The binder covers a mostly helical patch on a hemerythrin-like domain-containing protein from Magnetococcus. Methionine, leucine and phenylalanine side chains lie beside a glycine-containing loop, with arginines and glutamates around them. The starting design, a 66-residue minibinder, meets this surface with its second and third helices and the loop between them.

Target: MNLTMVELGVPFMDAQHQAFVDRLTELADKPEAELLAAFPTLVSELESHFAQEEELMASCGFGAIGEHTGEHKRLLSECAMLSRFAKRGGAPAIIRFMQSELPRWFHTHLETMDAALAVHAQR

Starting binder: SDKIARERRELRELREELLRAVREEGDDDYPQLQFLARYMDDEEFIDLLENILDEDQDSRRRRRRR

This is the structural model for those sequences.
């Protein structure tokens, strides 16, 4: 898993982004059962992280708050859909999402939407 | 080869048949299943769809008569 972390200059974002990268990197070497067991905790960590970013957007009057929050909700909705099938034959989808889509989504989201937020918050 | 292409086509046809059966059952999970398909190969998704149809059948048996 080749995650690249870009520091944006907002301390809580940089710290939580690094923690997320470290977690995905650690999980990359683990058995599938361990990935499946980690998924609910990973989702909870994302929820907490997104809530803090949304508080920042509100506090600094970020103009694209609707678009950014919508993307957070979309990802969490996808996680919820996956969770619904975890014990009903959907485990392969969860594993592939964690190994490919989630790292790709994170990288793109950080470099686009999070970067724009960080620039705005530091002005 | 022709053999590999035929085998892939047959799996795809079964996949579509099972997905259609879930939709016809009125299963509330139908939209979510289409999302999961993005992350599953045809064999895995067929297994999931068969499981969902078994669940639907069990539910119908429990509601059927008294």
């Amino acid at each position: 898993m080749n995650l690249t972390m870009v520091e944006l200059g907002v301390p809580f974002m940089d710290a939580q982004h690094q923690a997320f990268v470290d977690r995905l990197t650690e999980l990359a070497d683990k058995p599938e059962a361990e990935l499946l067991a980690a998924f609910p905790t990973l989702v909870s960590e994302l929820e907490s992280h997104f809530a803090q970013e949304e508080e920042l957007m509100a506090s600094c009057g970020f103009g694209a708050i609707g678009e950014h929050t919508g993307e957070h909700k979309r990802l969490l909705s996808e996680c919820a859909m996956l969770s619904r099938f975890a014990k009903r034959g959907g485990a392969p989808a969860i594993i592939r999402f964690m190994q490919s889509e989630l790292p790709r989504w994170f990288h793109t989201h950080l470099e686009t939407m999070d970067a724009a937020l960080a620039v705005h918050a530091q002005r | 080869s022709d053999k590999i292409a035929r085998e892939r086509r047959e799996l795809r046809e079964l996949r579509e048949e099972l997905l259609r059966a879930v939709r016809e059952e009125g299963d509330d999970d139908y939209p979510q299943l289409q999302f999961l398909a993005r992350y599953m190969d045809d064999e895995e998704f067929i297994d999931l769809l068969e499981n969902i149809l078994d669940e639907d059948q069990d539910s119908r048996r429990r509601r059927r008569r008294r």

Every structure and outcome here is computed, and none has been confirmed by experiment. Residues numbered up to 66 below are the binder's, and all higher numbers are the target's.

## Step 1

In Q32E/R38N/I52E, the original Q32 lies against target M81 and F85, R38 grazes E78, and I52 touches F85. Due to these substitutions, the predicted interaction is undermined. E32 and E52 form salt bridges with R84 and R88, but position 52 leaves F85 and N38 has no steady partner. The new charge pairs apparently don't cover those losses.

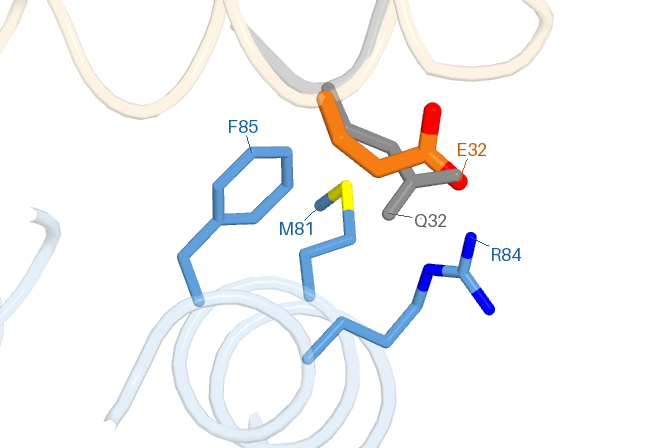
Q32E beside M81, R84 and F85, with the old side chain gray, the new one orange and the target blue. The close-ups each come from a single predicted structure, whose polar contacts are dashed; the text follows the consensus of the predictions, so the two can differ.

## Step 2

L33E/F35S/D41R changes L33, on F85; F35, on E78, M81 and L82; and D41, at the edge of R96. The model suggests that this leaves affinity far lower. E33 still meets F85, but S35 only brushes M81, and L36 loses L82 and A93. Thinner hydrophobic cover is a likely cause.

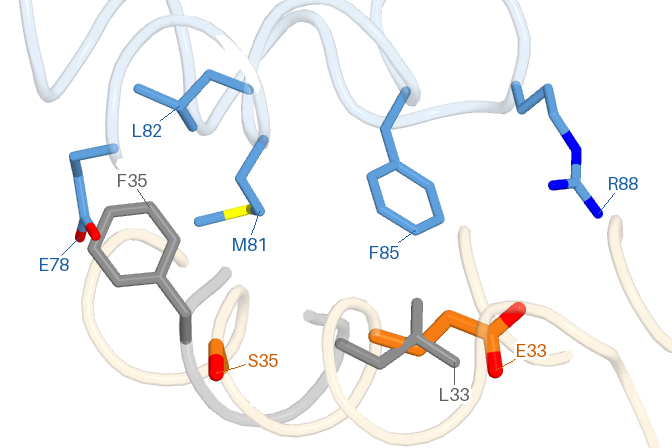
F35S and L33E near target M81, L82 and F85.

## Step 3

D41E/L48K/E55K alters D41 near R96, L48 against G89, and E55, which pairs with R88. With these in place, the binder falls far short of the running best in prediction. No reliable pose emerges. Two lysines near R88 could plausibly cause repulsion.

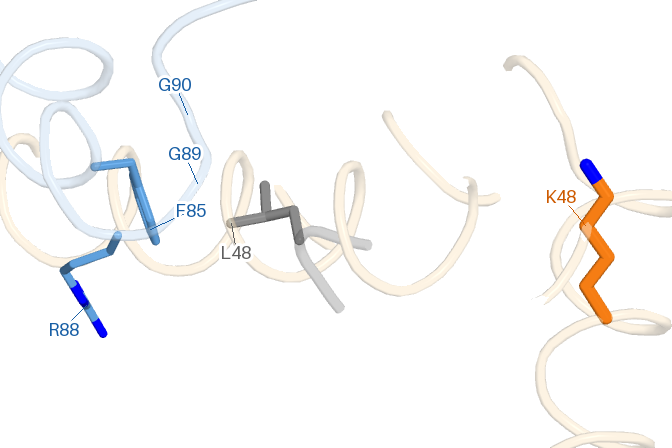
L48K overlaid on the earlier pose, near target R88 and G89.

## Step 4

R38F/L48A/N51S replaces R38 near E78, L48 on G89, and N51, which hydrogen-bonds to the R88 backbone. This binder is predicted to stick much worse than the running best. Its placement is uncertain, though alanine may be too short to reach the target's loop.

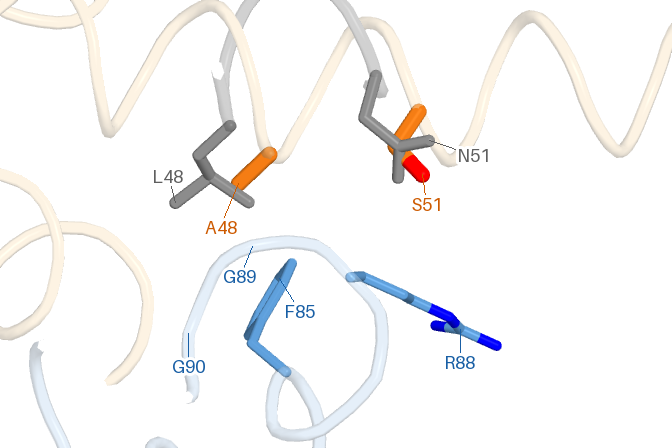
L48A and N51S near target R88 and G89.

## Step 5

In Y39M/M40D/I52R, the outgoing Y39 touches A93, F97 and E101 and has a backbone hydrogen bond with R96. M40 rests on P92 and A93, and I52 on F85. The modelled interaction is badly undermined, with no dependable pose. Losing the ring and charging two nonpolar sites could each contribute.

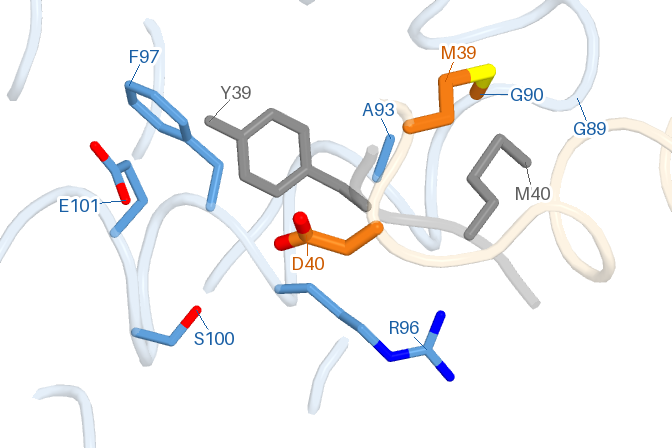
Y39M and M40D overlaid on the earlier pose, near target A93, R96 and F97.

## Step 6

L36F/E44Q/L48F changes L36, on L82, F85 and A93; E44, which touches P92 and pairs with R96; and L48, on G89. The model puts affinity far lower than before. Both phenylalanines reach more target residues, but R96 loses its salt bridge and its hydrogen bond with Y39. The added bulk seems not to compensate.

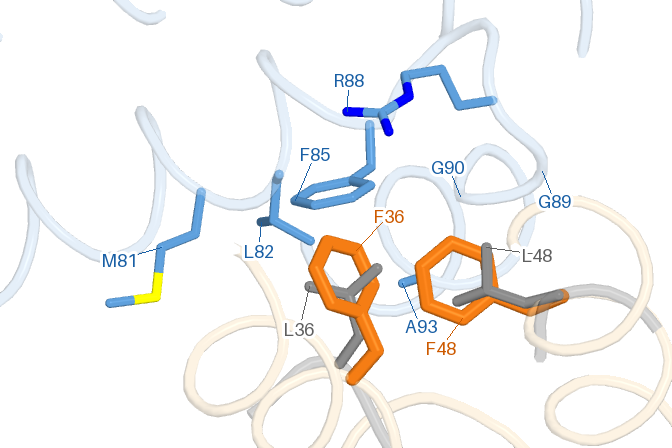
L36F and L48F near target L82, F85 and G89.

## Step 7

F35H/L36F/N51A replaces the two residues covering L82, plus the asparagine bonded to R88. The resulting binder is predicted to underperform the running best by a wide margin. H35 hydrogen-bonds to E78 but gives up M81 and L82, probably a poor trade. F36 adds M81, while A51 hardly reaches R88.

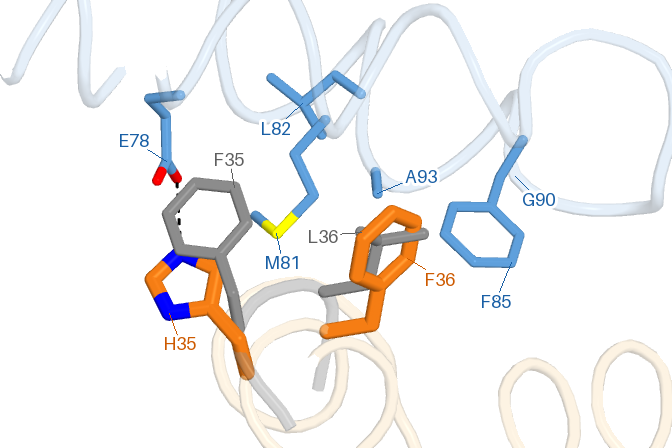
L36F and F35H near target E78, M81 and L82.

## Step 8

L33V/E44V/E55Q alters L33 on F85 and the glutamates paired with R96 and R88. In the model, this binder sticks much worse than the running best. The valines retain F85 and P92, but both salt bridges vanish. D41 picks up R96, which apparently isn't enough.

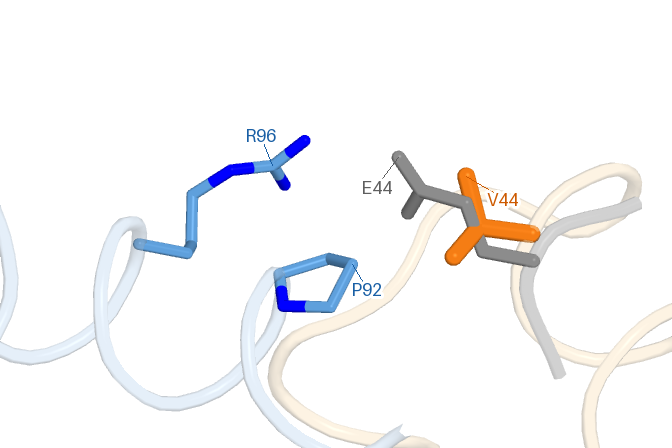
E44V beside target P92 and R96.

## Step 9

In Q32A/Q34L/I52V, Q32 starts on M81 and F85, Q34 has no steady contact, and I52 touches F85. Due to these substitutions, the predicted interaction is reinforced, and this becomes the running best. A32 keeps both partners, L34 stays off the interface, and V52 skims F85 and R88. F35 gains F97 and L48 gains F85, so smaller side chains may let their neighbors settle closer.

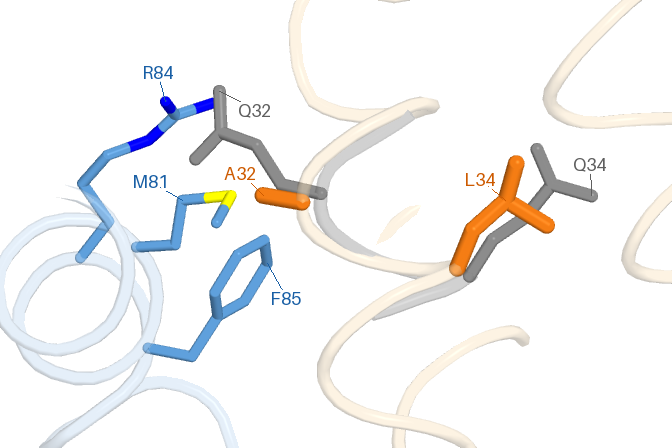
Q32A and Q34L, with target M81, R84 and F85.

## Step 10

A32S/Y39D/E44L changes A32, on M81 and F85; Y39, spanning A93, R96, F97 and E101; and E44, paired with R96. The model suggests far lower affinity and cannot place the binder confidently. Aspartate would likely be a poor stand-in for a ring beside F97 and acidic E101.

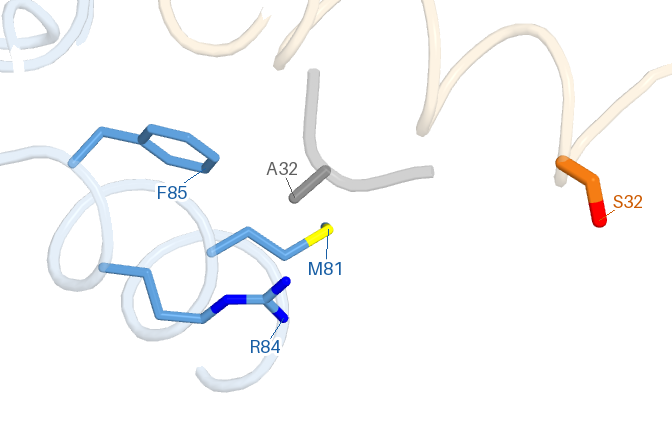
A32S overlaid on the earlier pose, near target M81 and F85.

## Step 11

D28E/L36E/L48Q replaces D28, which grazes R84, and two leucines that share F85. With these in place, the binder trails the running best badly in prediction. No trustworthy pose results, perhaps because polar groups would have to shed water to sit on a hydrophobic surface.

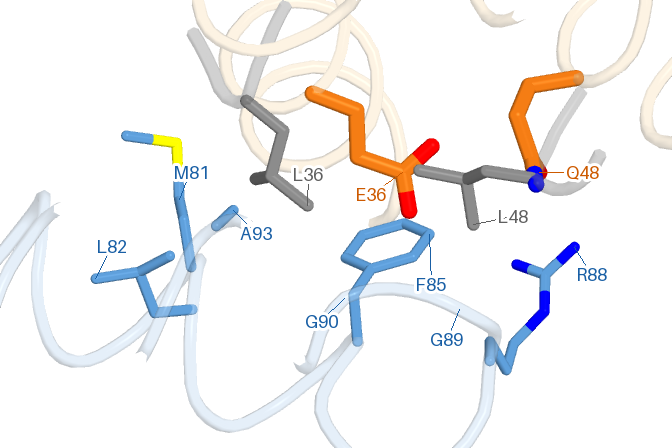
L36E and L48Q near target L82, F85 and G89.

## Step 12

A32Y/L33M/F35R changes two residues on F85, plus F35, which covers E78, M81, L82 and F97. This binder is expected to stick much worse than the running best. Y32 adds R84 and M33 keeps F85. R35 pairs with E78 but abandons L82 and F97, again suggesting that this site prefers nonpolar packing.

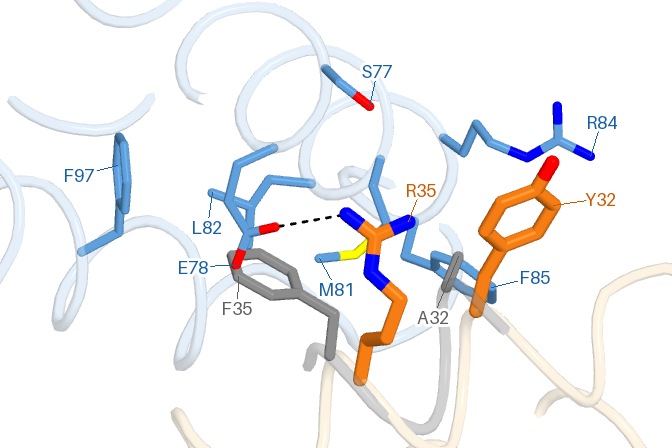
F35R and A32Y near target E78, M81 and F85.

## Step 13

F35R/L36W/V52W alters F35 and L36, both on L82, and V52, lightly touching F85 and R88. The computed interaction is severely undermined. R35 and W36 both bond to E78, and W52 lies on F85. However, positions 32, 33 and 36 lose F85, and D29 loses R88. The tryptophans may be prying helix 2 away.

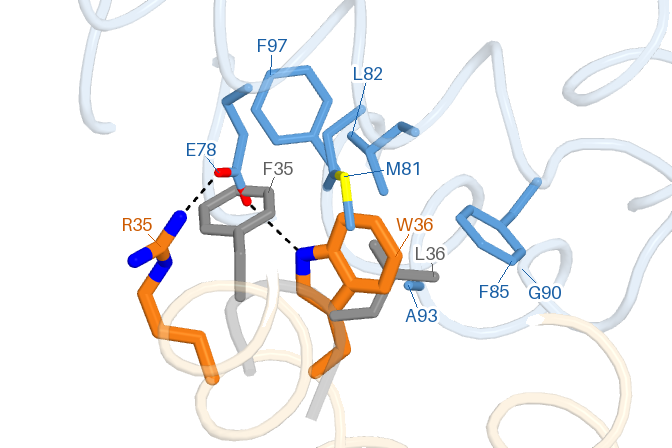
L36W and F35R near target E78, L82 and F85.

## Step 14

In D29P/F35N/E44M, the original D29 pairs with R84 and R88, F35 covers M81 and L82, and E44 pairs with R96. The model leaves affinity far lower, with the pose unresolved. Removing two acids while making position 35 polar probably costs both charge pairing and packing.

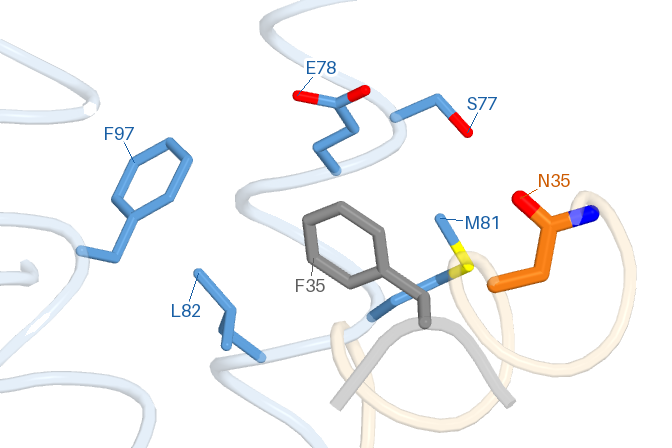
F35N overlaid on the earlier pose, near target M81, L82 and F97.

## Step 15

F35V/F45M/L48V replaces F35, on E78, M81, L82 and F97; F45, with no steady target contact; and L48, on F85 and G89. With these in place, the binder is predicted to outperform the running best, and takes over from it, retaining Q32A/Q34L/I52V.

The valines keep all those partners except F97, and M45 stays clear of the target. P31 now meets M81, while R38 and Y39 bond to E78. The L36 contact with A93 and the N51 hydrogen bond disappear. Compact nonpolar side chains may seat the helices better, though no single substitution can take the credit.

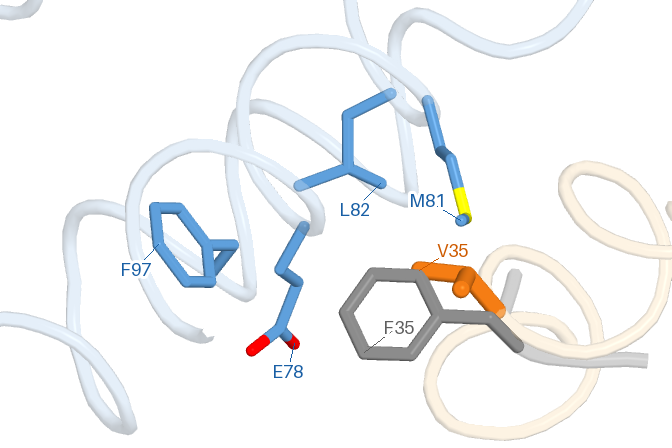
F35V with target E78, M81, L82 and F97.

## Step 16

D29R/A32V/E44Q changes D29, paired with R84 and R88; A32, on M81 and F85; and E44, paired with R96. This binder is predicted to stick worse than the running best. V32 adds R84, but those salt bridges are gone and R29 sits close to R88, so electrostatics is the likely problem.

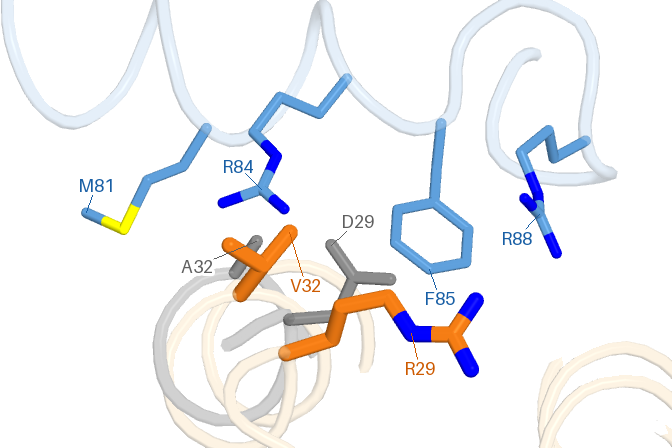
D29R and A32V near target R84, F85 and R88.

## Step 17

L36I/M40K/E55L alters L36 on F85, M40 on A93, and E55, paired with R88. Due to these substitutions, the modelled interaction is greatly weakened, and no convincing pose appears. A lysine near R96 and the loss of an acid at R88 could both hurt.

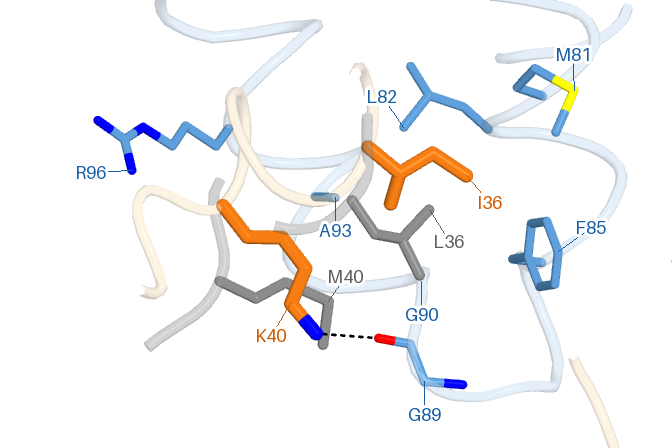
M40K and L36I near target F85, A93 and R96.

## Step 18

P31L/A32G/V48E replaces P31 on M81, A32 on M81 and F85, and V48 on F85 and G89. The model suggests that affinity ends up far lower, and the binder's position is uncertain. Glycine may loosen helix 2, while glutamate brings charge to a nonpolar contact.

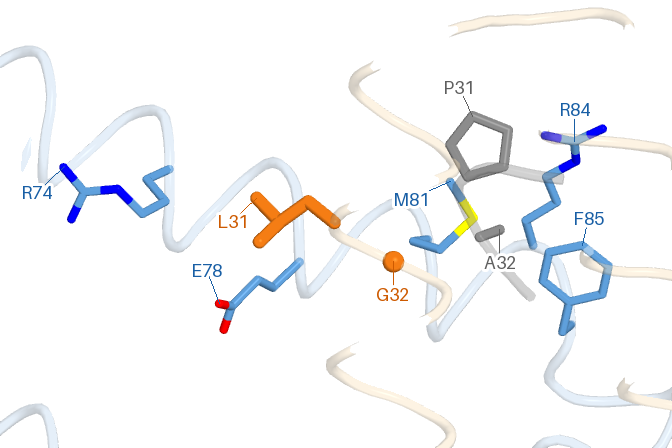
A32G and P31L near target M81 and F85.

## What the target wants

The best design overall comes from step 15. It carries Q32A/Q34L/F35V/F45M/L48V/I52V and has a confidently predicted interface.

Final binder: SDKIARERRELRELREELLRAVREEGDDDYPALLVLARYMDDEEMIDVLENVLDEDQDSRRRRRRR

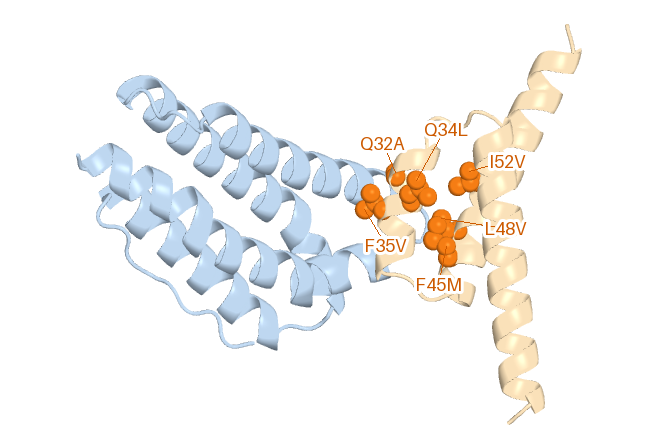
The final complex, with the target pale blue, the binder pale orange and the changed side chains as orange spheres.

The predictions favor modest nonpolar side chains over target M81, L82 and F85: alanine at binder position 32, leucine at 33 and 36, and valine at 35, 48 and 52. They also favor keeping Y39 across A93, R96, F97 and E101, and M40 on A93. Around that core, the preferred design has acids facing the target's arginines, with D29 at R84 and R88, E44 at R96 and E55 at R88, while R38 pairs with E78.

The predictions argue against polar or charged residues at 35, 36, 40 and 48, large aromatics at 32, 36, 48 and 52, and removal of those acids. New salt bridges did not rescue designs that gave up hydrophobic packing. Because substitutions always came in threes, each of these preferences is an inference from combinations.